The target was a bacterial acyl carrier protein.

Target sequence: MFDRVSAIISKQLDIDKGTITPESRLIEDLKADSLDVVELIMDLEQEFGIEIPDDELPKIRTVGDIVGYINNK

Starting nanobody (VHH), numbered sequentially along the chain: QVQLQESGGGLVQAGESLRLSCAASGGSLPVAIMGWFRQAPGKEREFVASIDVLTGDTYAMDFVKGRFTISRDNSKNTLYLQMNSLKPEDTAVYYCAAARTNRLELRPEDILYWGQGTQVTVSS

Nothing here was measured: every structure and every effect on binding is a prediction.

## Mutant 1: D52Y, R100V

Binding with D52Y and R100V was predicted to worsen sharply. In the starting binder, D52 in CDR2 hydrogen-bonded to target S34, while R100 in CDR3 lay against target L35 and M42. The mutant could not be placed reliably on the target. Tyrosine may have been too bulky for that short polar link, or valine too short to replace arginine.

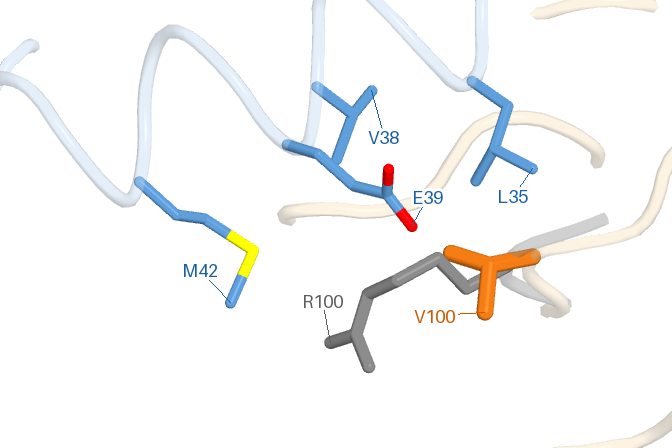
R100V overlaid on the parent's pose near target L35, V38 and M42, with the old side chain gray, the new one orange and target residues blue. Dashes in these pictures mark polar contacts in a single prediction; only those that persist from model to model count as bonds in the text.

## Mutant 2: P30F, D52N, L54H

In comparison to the parent sequence (the best design so far), the binder carrying P30F, D52N and L54H showed a large predicted loss of affinity. CDR1's P30 had rested on target M42, and CDR2's L54 on target S34 and V37. No dependable complex emerged. Histidine's polarity might have suited that patch poorly, but the bulkier F30 and uncharged N52 were also suspects.

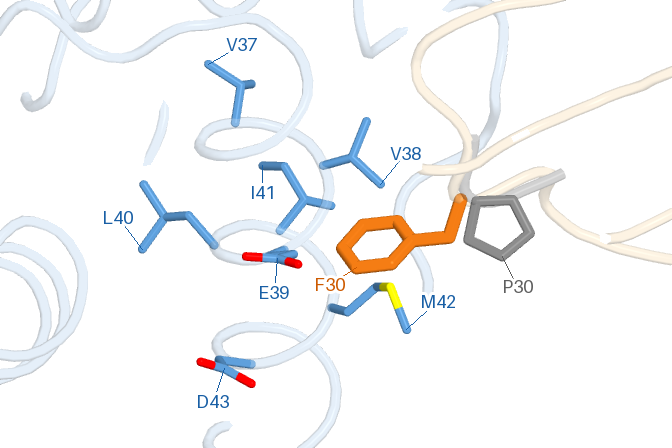
P30F overlaid on the parent's pose near target V38, I41 and M42.

## Mutant 3: T101S, N102K

Our model estimated that T101S and N102K greatly diminished binding. In CDR3, T101 had only grazed target L35, whereas N102 leaned on it and hydrogen-bonded to target D33. Lysine can pair with aspartate in principle, yet the mutant found no convincing binding mode. A complementary charge nearby was apparently not enough.

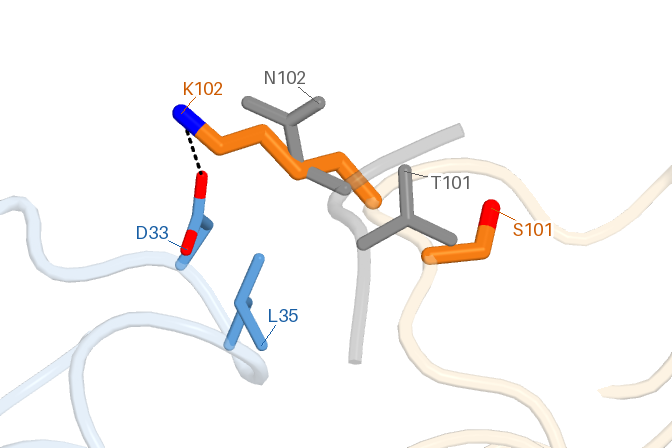
N102K and T101S beside target D33 and L35.

## Mutant 4: S28L, A32L, R100A

Combining S28L, A32L and R100A was likely a major setback for binding. In CDR1, S28 had brushed target E51, I52 and D54, and A32 had sat against target S34. The mutant's placement was uncertain. Leucine may have crowded the space that alanine occupied, while R100A removed most of a side chain that had covered target L35 and M42.

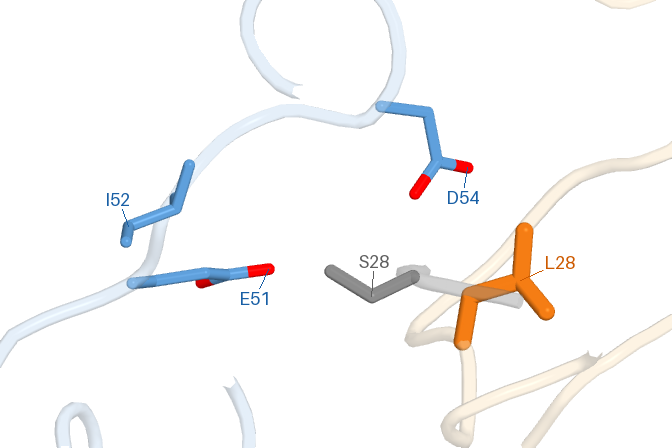
S28L overlaid on the parent's pose near target E51, I52 and D54.

## Mutant 5: L29R, L54Q

With L29R and L54Q in place, predicted binding fell steeply, and no reliable complex was obtained. Binder L29, in CDR1, had hydrogen-bonded to target D54 through its backbone, something arginine could also do. Glutamine, however, put a polar amide where leucine had met target V37, a plausible but unisolated cause of the loss.

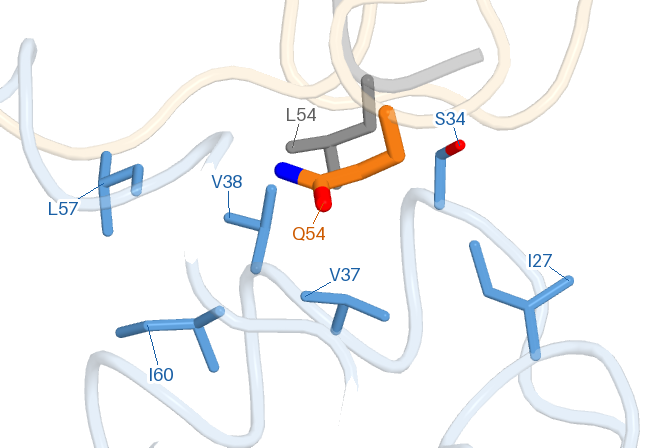
L54Q near target S34, V37 and V38.

## Mutant 6: D52L, R100L, N102M

Binding with D52L, R100L and N102M was computed to worsen greatly. The substitutions replaced the polar groups that had bonded binder D52 to target S34 and binder N102 to target D33, and shortened residue 100. The mutant lacked a credible orientation, suggesting that nonpolar side chains could not simply stand in for this set of polar ones.

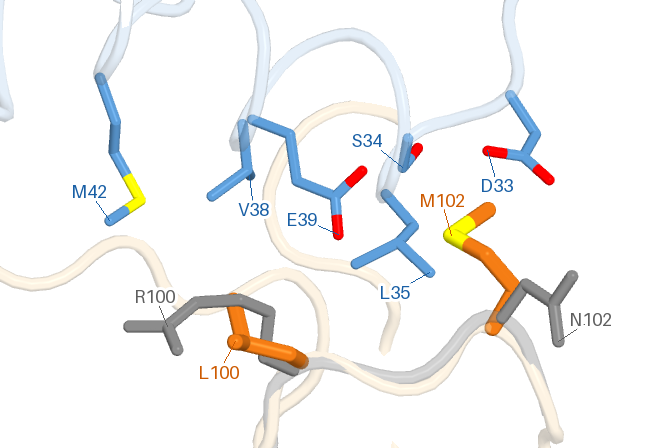
R100L and N102M overlaid on the parent's pose near target D33, L35 and M42.

## Mutant 7: G27D, R100K

Compared with the parent sequence, the binder carrying G27D and R100K showed a predicted loss of affinity. CDR1's G27 had made glancing contact with target D54, so aspartate there may have introduced repulsion. Lysine kept the charge of binder R100 but not its broad, flat tip. With no trustworthy structure for the mutant, neither explanation could be checked.

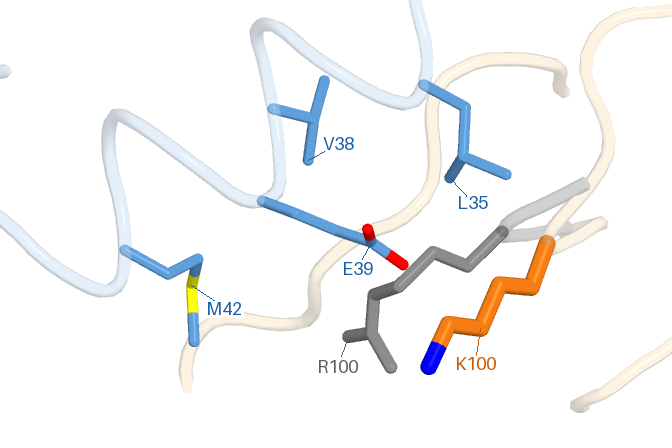
R100K near target L35, V38 and M42.

## Mutant 8: L29R, P30L, L54W

Our model estimated that L29R, P30L and L54W together boosted binding. In place of leucine's backbone hydrogen bond, binder R29 formed a salt bridge with target D54 and a hydrogen bond to the backbone of target I52. Binder L30 met target I41 and L57, where proline had met M42. Binder W54 kept leucine's contacts with target S34 and V37 and extended across V38, I41 and L57. Elsewhere, binder T55 picked up target I27, and binder R100 added target V38.

The larger nonpolar side chains probably covered the target's hydrophobic helical surface more fully, although no single substitution could be credited. L29R had also appeared in mutant 5, so its companions mattered. This mutant became the parent sequence.

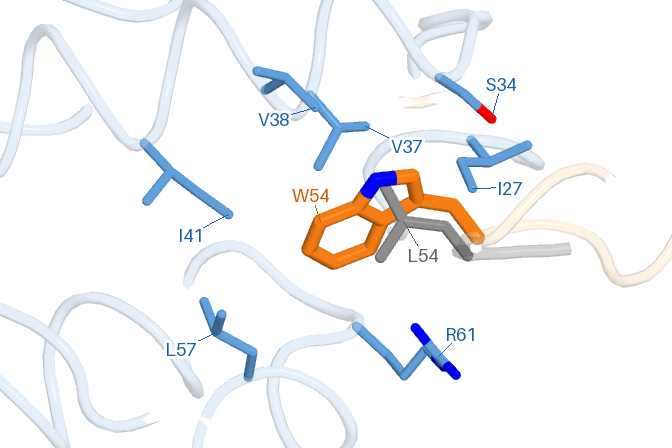
L54W among target S34, V37, V38, I41 and L57.

## Mutant 9: R29F, D52N, T101A

The combination of R29F, D52N and T101A was likely a severe setback for binding, and it yielded no dependable complex. Phenylalanine could not form arginine's salt bridge with target D54, asparagine altered the hydrogen-bonding partner of target S34, and alanine trimmed a residue that scarcely reached target L35. D52N was shared with mutant 2, which cast some suspicion on it.

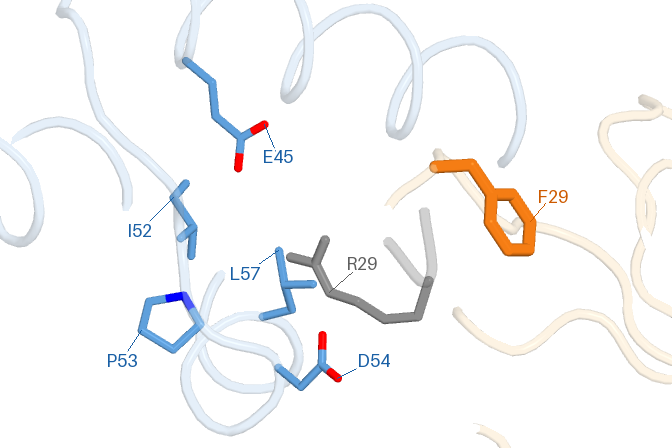
R29F overlaid on the parent's pose near target I52, P53 and D54.

## Mutant 10: L30K, A32V, R100I

With L30K, A32V and R100I in place, modelled binding dropped sharply, and the binder's position became unclear. Lysine brought a charge to where binder L30 had nestled against target I41 and L57, probably a costly place to bury one. Branched side chains also replaced binder A32, beside target S34, and binder R100, which had spanned target L35, V38 and M42.

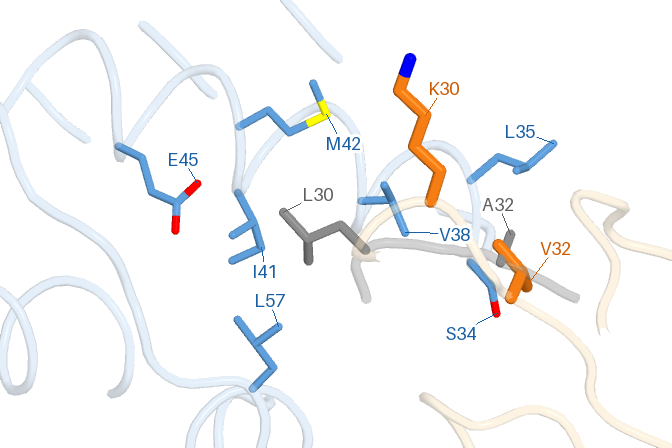
L30K and A32V near target S34, I41 and L57.

## Mutant 11: A32Y, D52N, T55V

Binding with A32Y, D52N and T55V was expected to worsen markedly. Binder A32 and D52 had both contacted target S34, and a tyrosine ring may not have fitted there. Valine resembles threonine in shape and might have preserved the contact with target I27, but the predicted complex was too uncertain to tell.

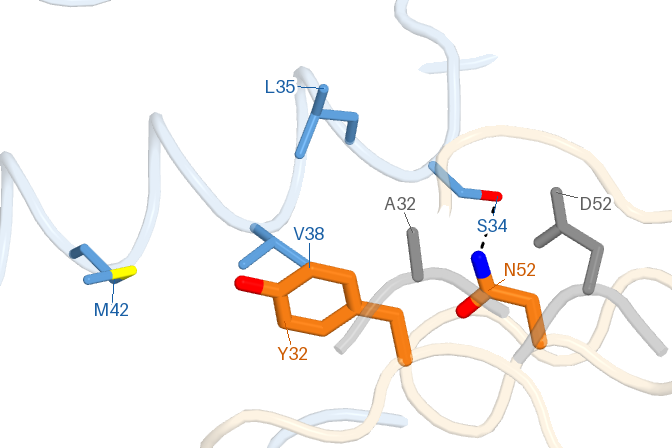
A32Y and D52N near target S34 and L35.

## Mutant 12: W54M, T55G

Relative to the parent sequence, the binder carrying W54M and T55G showed a large computed loss of affinity and no settled binding mode. Methionine, though hydrophobic, lacked the broad ring that had covered target S34, V37, V38, I41 and L57. Glycine removed the side chain touching target I27 and may have loosened CDR2.

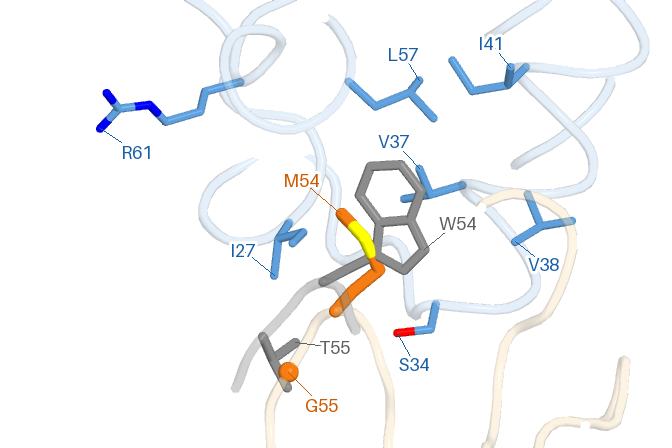
W54M and T55G near target I27, V37, I41 and L57.

## Mutant 13: L30P, W54T, N102S

Our model estimated that L30P, W54T and N102S strongly diminished binding, leaving no reliable placement. Restoring proline and shrinking tryptophan took away both binder side chains that had converged on target I41 and L57, probably exposing that patch. Serine may also have been too short to keep asparagine's hydrogen bond to target D33.

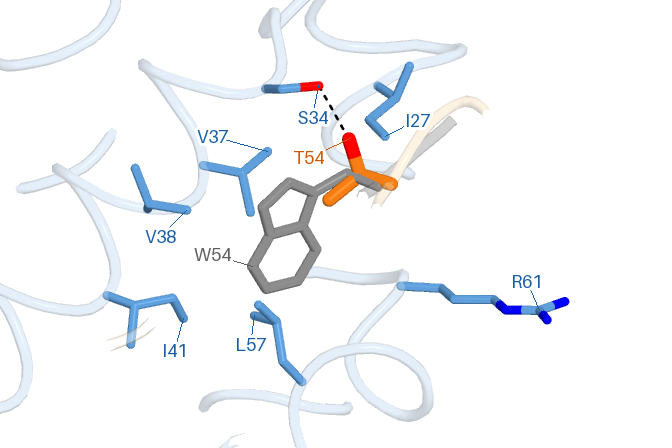
W54T near target V37, V38, I41 and L57.

## Mutant 14: D52Y, T101D

Pairing D52Y with T101D was likely a major setback for binding. As in mutant 1, tyrosine replaced the aspartate bonded to target S34, and no convincing complex formed. T101D also placed a negative charge near the hydrophobic L35 of an already acidic target, so either substitution could have been responsible.

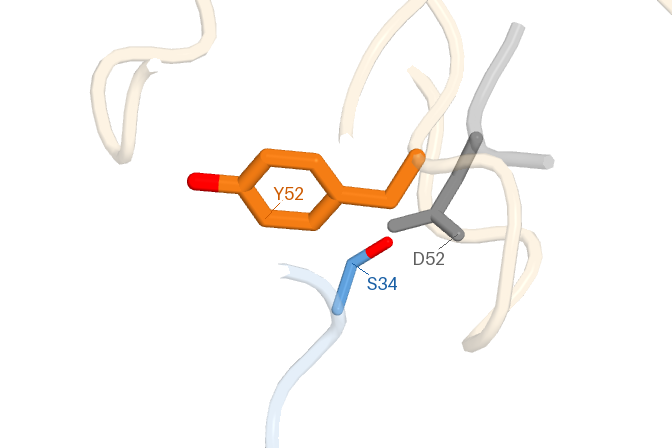
D52Y beside target S34.

## Mutant 15: S28R, R29L

With S28R and R29L in place, predicted binding rose substantially. Binder S28 had made no consistent contact in the parent sequence. R28 formed a salt bridge with target E45, lay along target E51, D54 and L57, and took over the hydrogen bond to the backbone of target I52. The restored binder L29 gave up arginine's salt bridge and regained its backbone hydrogen bond to target D54. Binder L30 added target V38, while binder R100 lost target L35.

In effect, the arginine moved back by one position, from which it seemed better placed to engage this acidic stretch. This mutant became the new parent sequence.

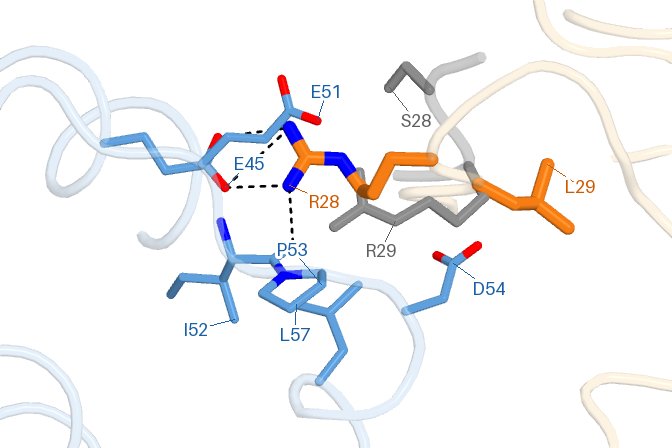
S28R and R29L near target E45, E51, I52, D54 and L57.

## Mutant 16: R100T, N102M

Binding with R100T and N102M was predicted to worsen. Binder R100 had rested on target V38, whereas threonine only skimmed target L35. Methionine touched target D33, S34 and L35, where asparagine in this parent had touched L35. That wider contact apparently did not offset the shorter residue 100 or the missing amide, and the parent sequence was kept.

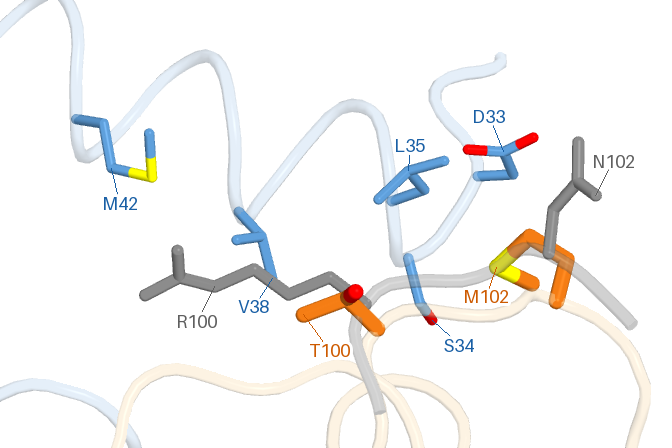
N102M and R100T near target D33, S34, L35 and V38.

## What the predictions favored

The best design overall was mutant 15, which differed from the start by S28R, P30L and L54W. It had a confidently modelled interface and far stronger predicted binding.

Final sequence: QVQLQESGGGLVQAGESLRLSCAASGGRLLVAIMGWFRQAPGKEREFVASIDVWTGDTYAMDFVKGRFTISRDNSKNTLYLQMNSLKPEDTAVYYCAAARTNRLELRPEDILYWGQGTQVTVSS

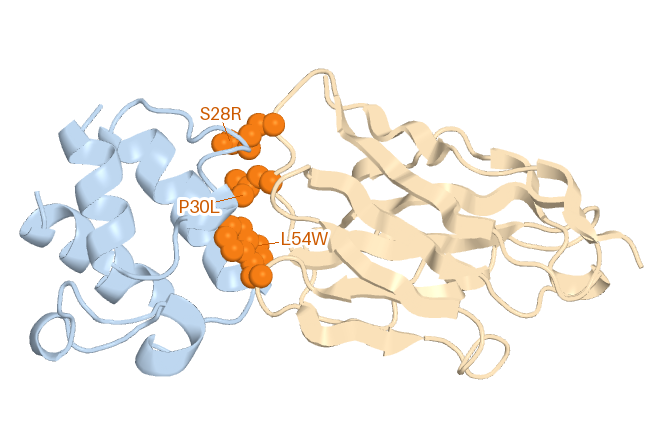
The final complex, with the target pale blue, the binder pale orange and the side chains that differ from the start as orange spheres.

The predictions favored generous nonpolar coverage of target V37, V38, I41, M42 and L57, supplied jointly by leucine at binder position 30 and tryptophan at 54. Beside that patch, they favored arginine at binder position 28, reaching target E45 and the I52 backbone, with the backbone of binder L29 bonded to target D54.

Around target S34, the best design retained the binder's small A32 and hydrogen-bonding D52. It also kept binder T55 against target I27, framework N74 against target P58, R100 against target V38 and N102 against target L35.

The predictions disfavored mutants with a charge at binder position 30, anything smaller or more polar in place of the hydrophobic residue at 54, extra bulk at 32, or any replacement tried for D52, R100 or N102. Because substitutions always came in groups, these cautions were inferences from recurring patterns rather than tests of single residues.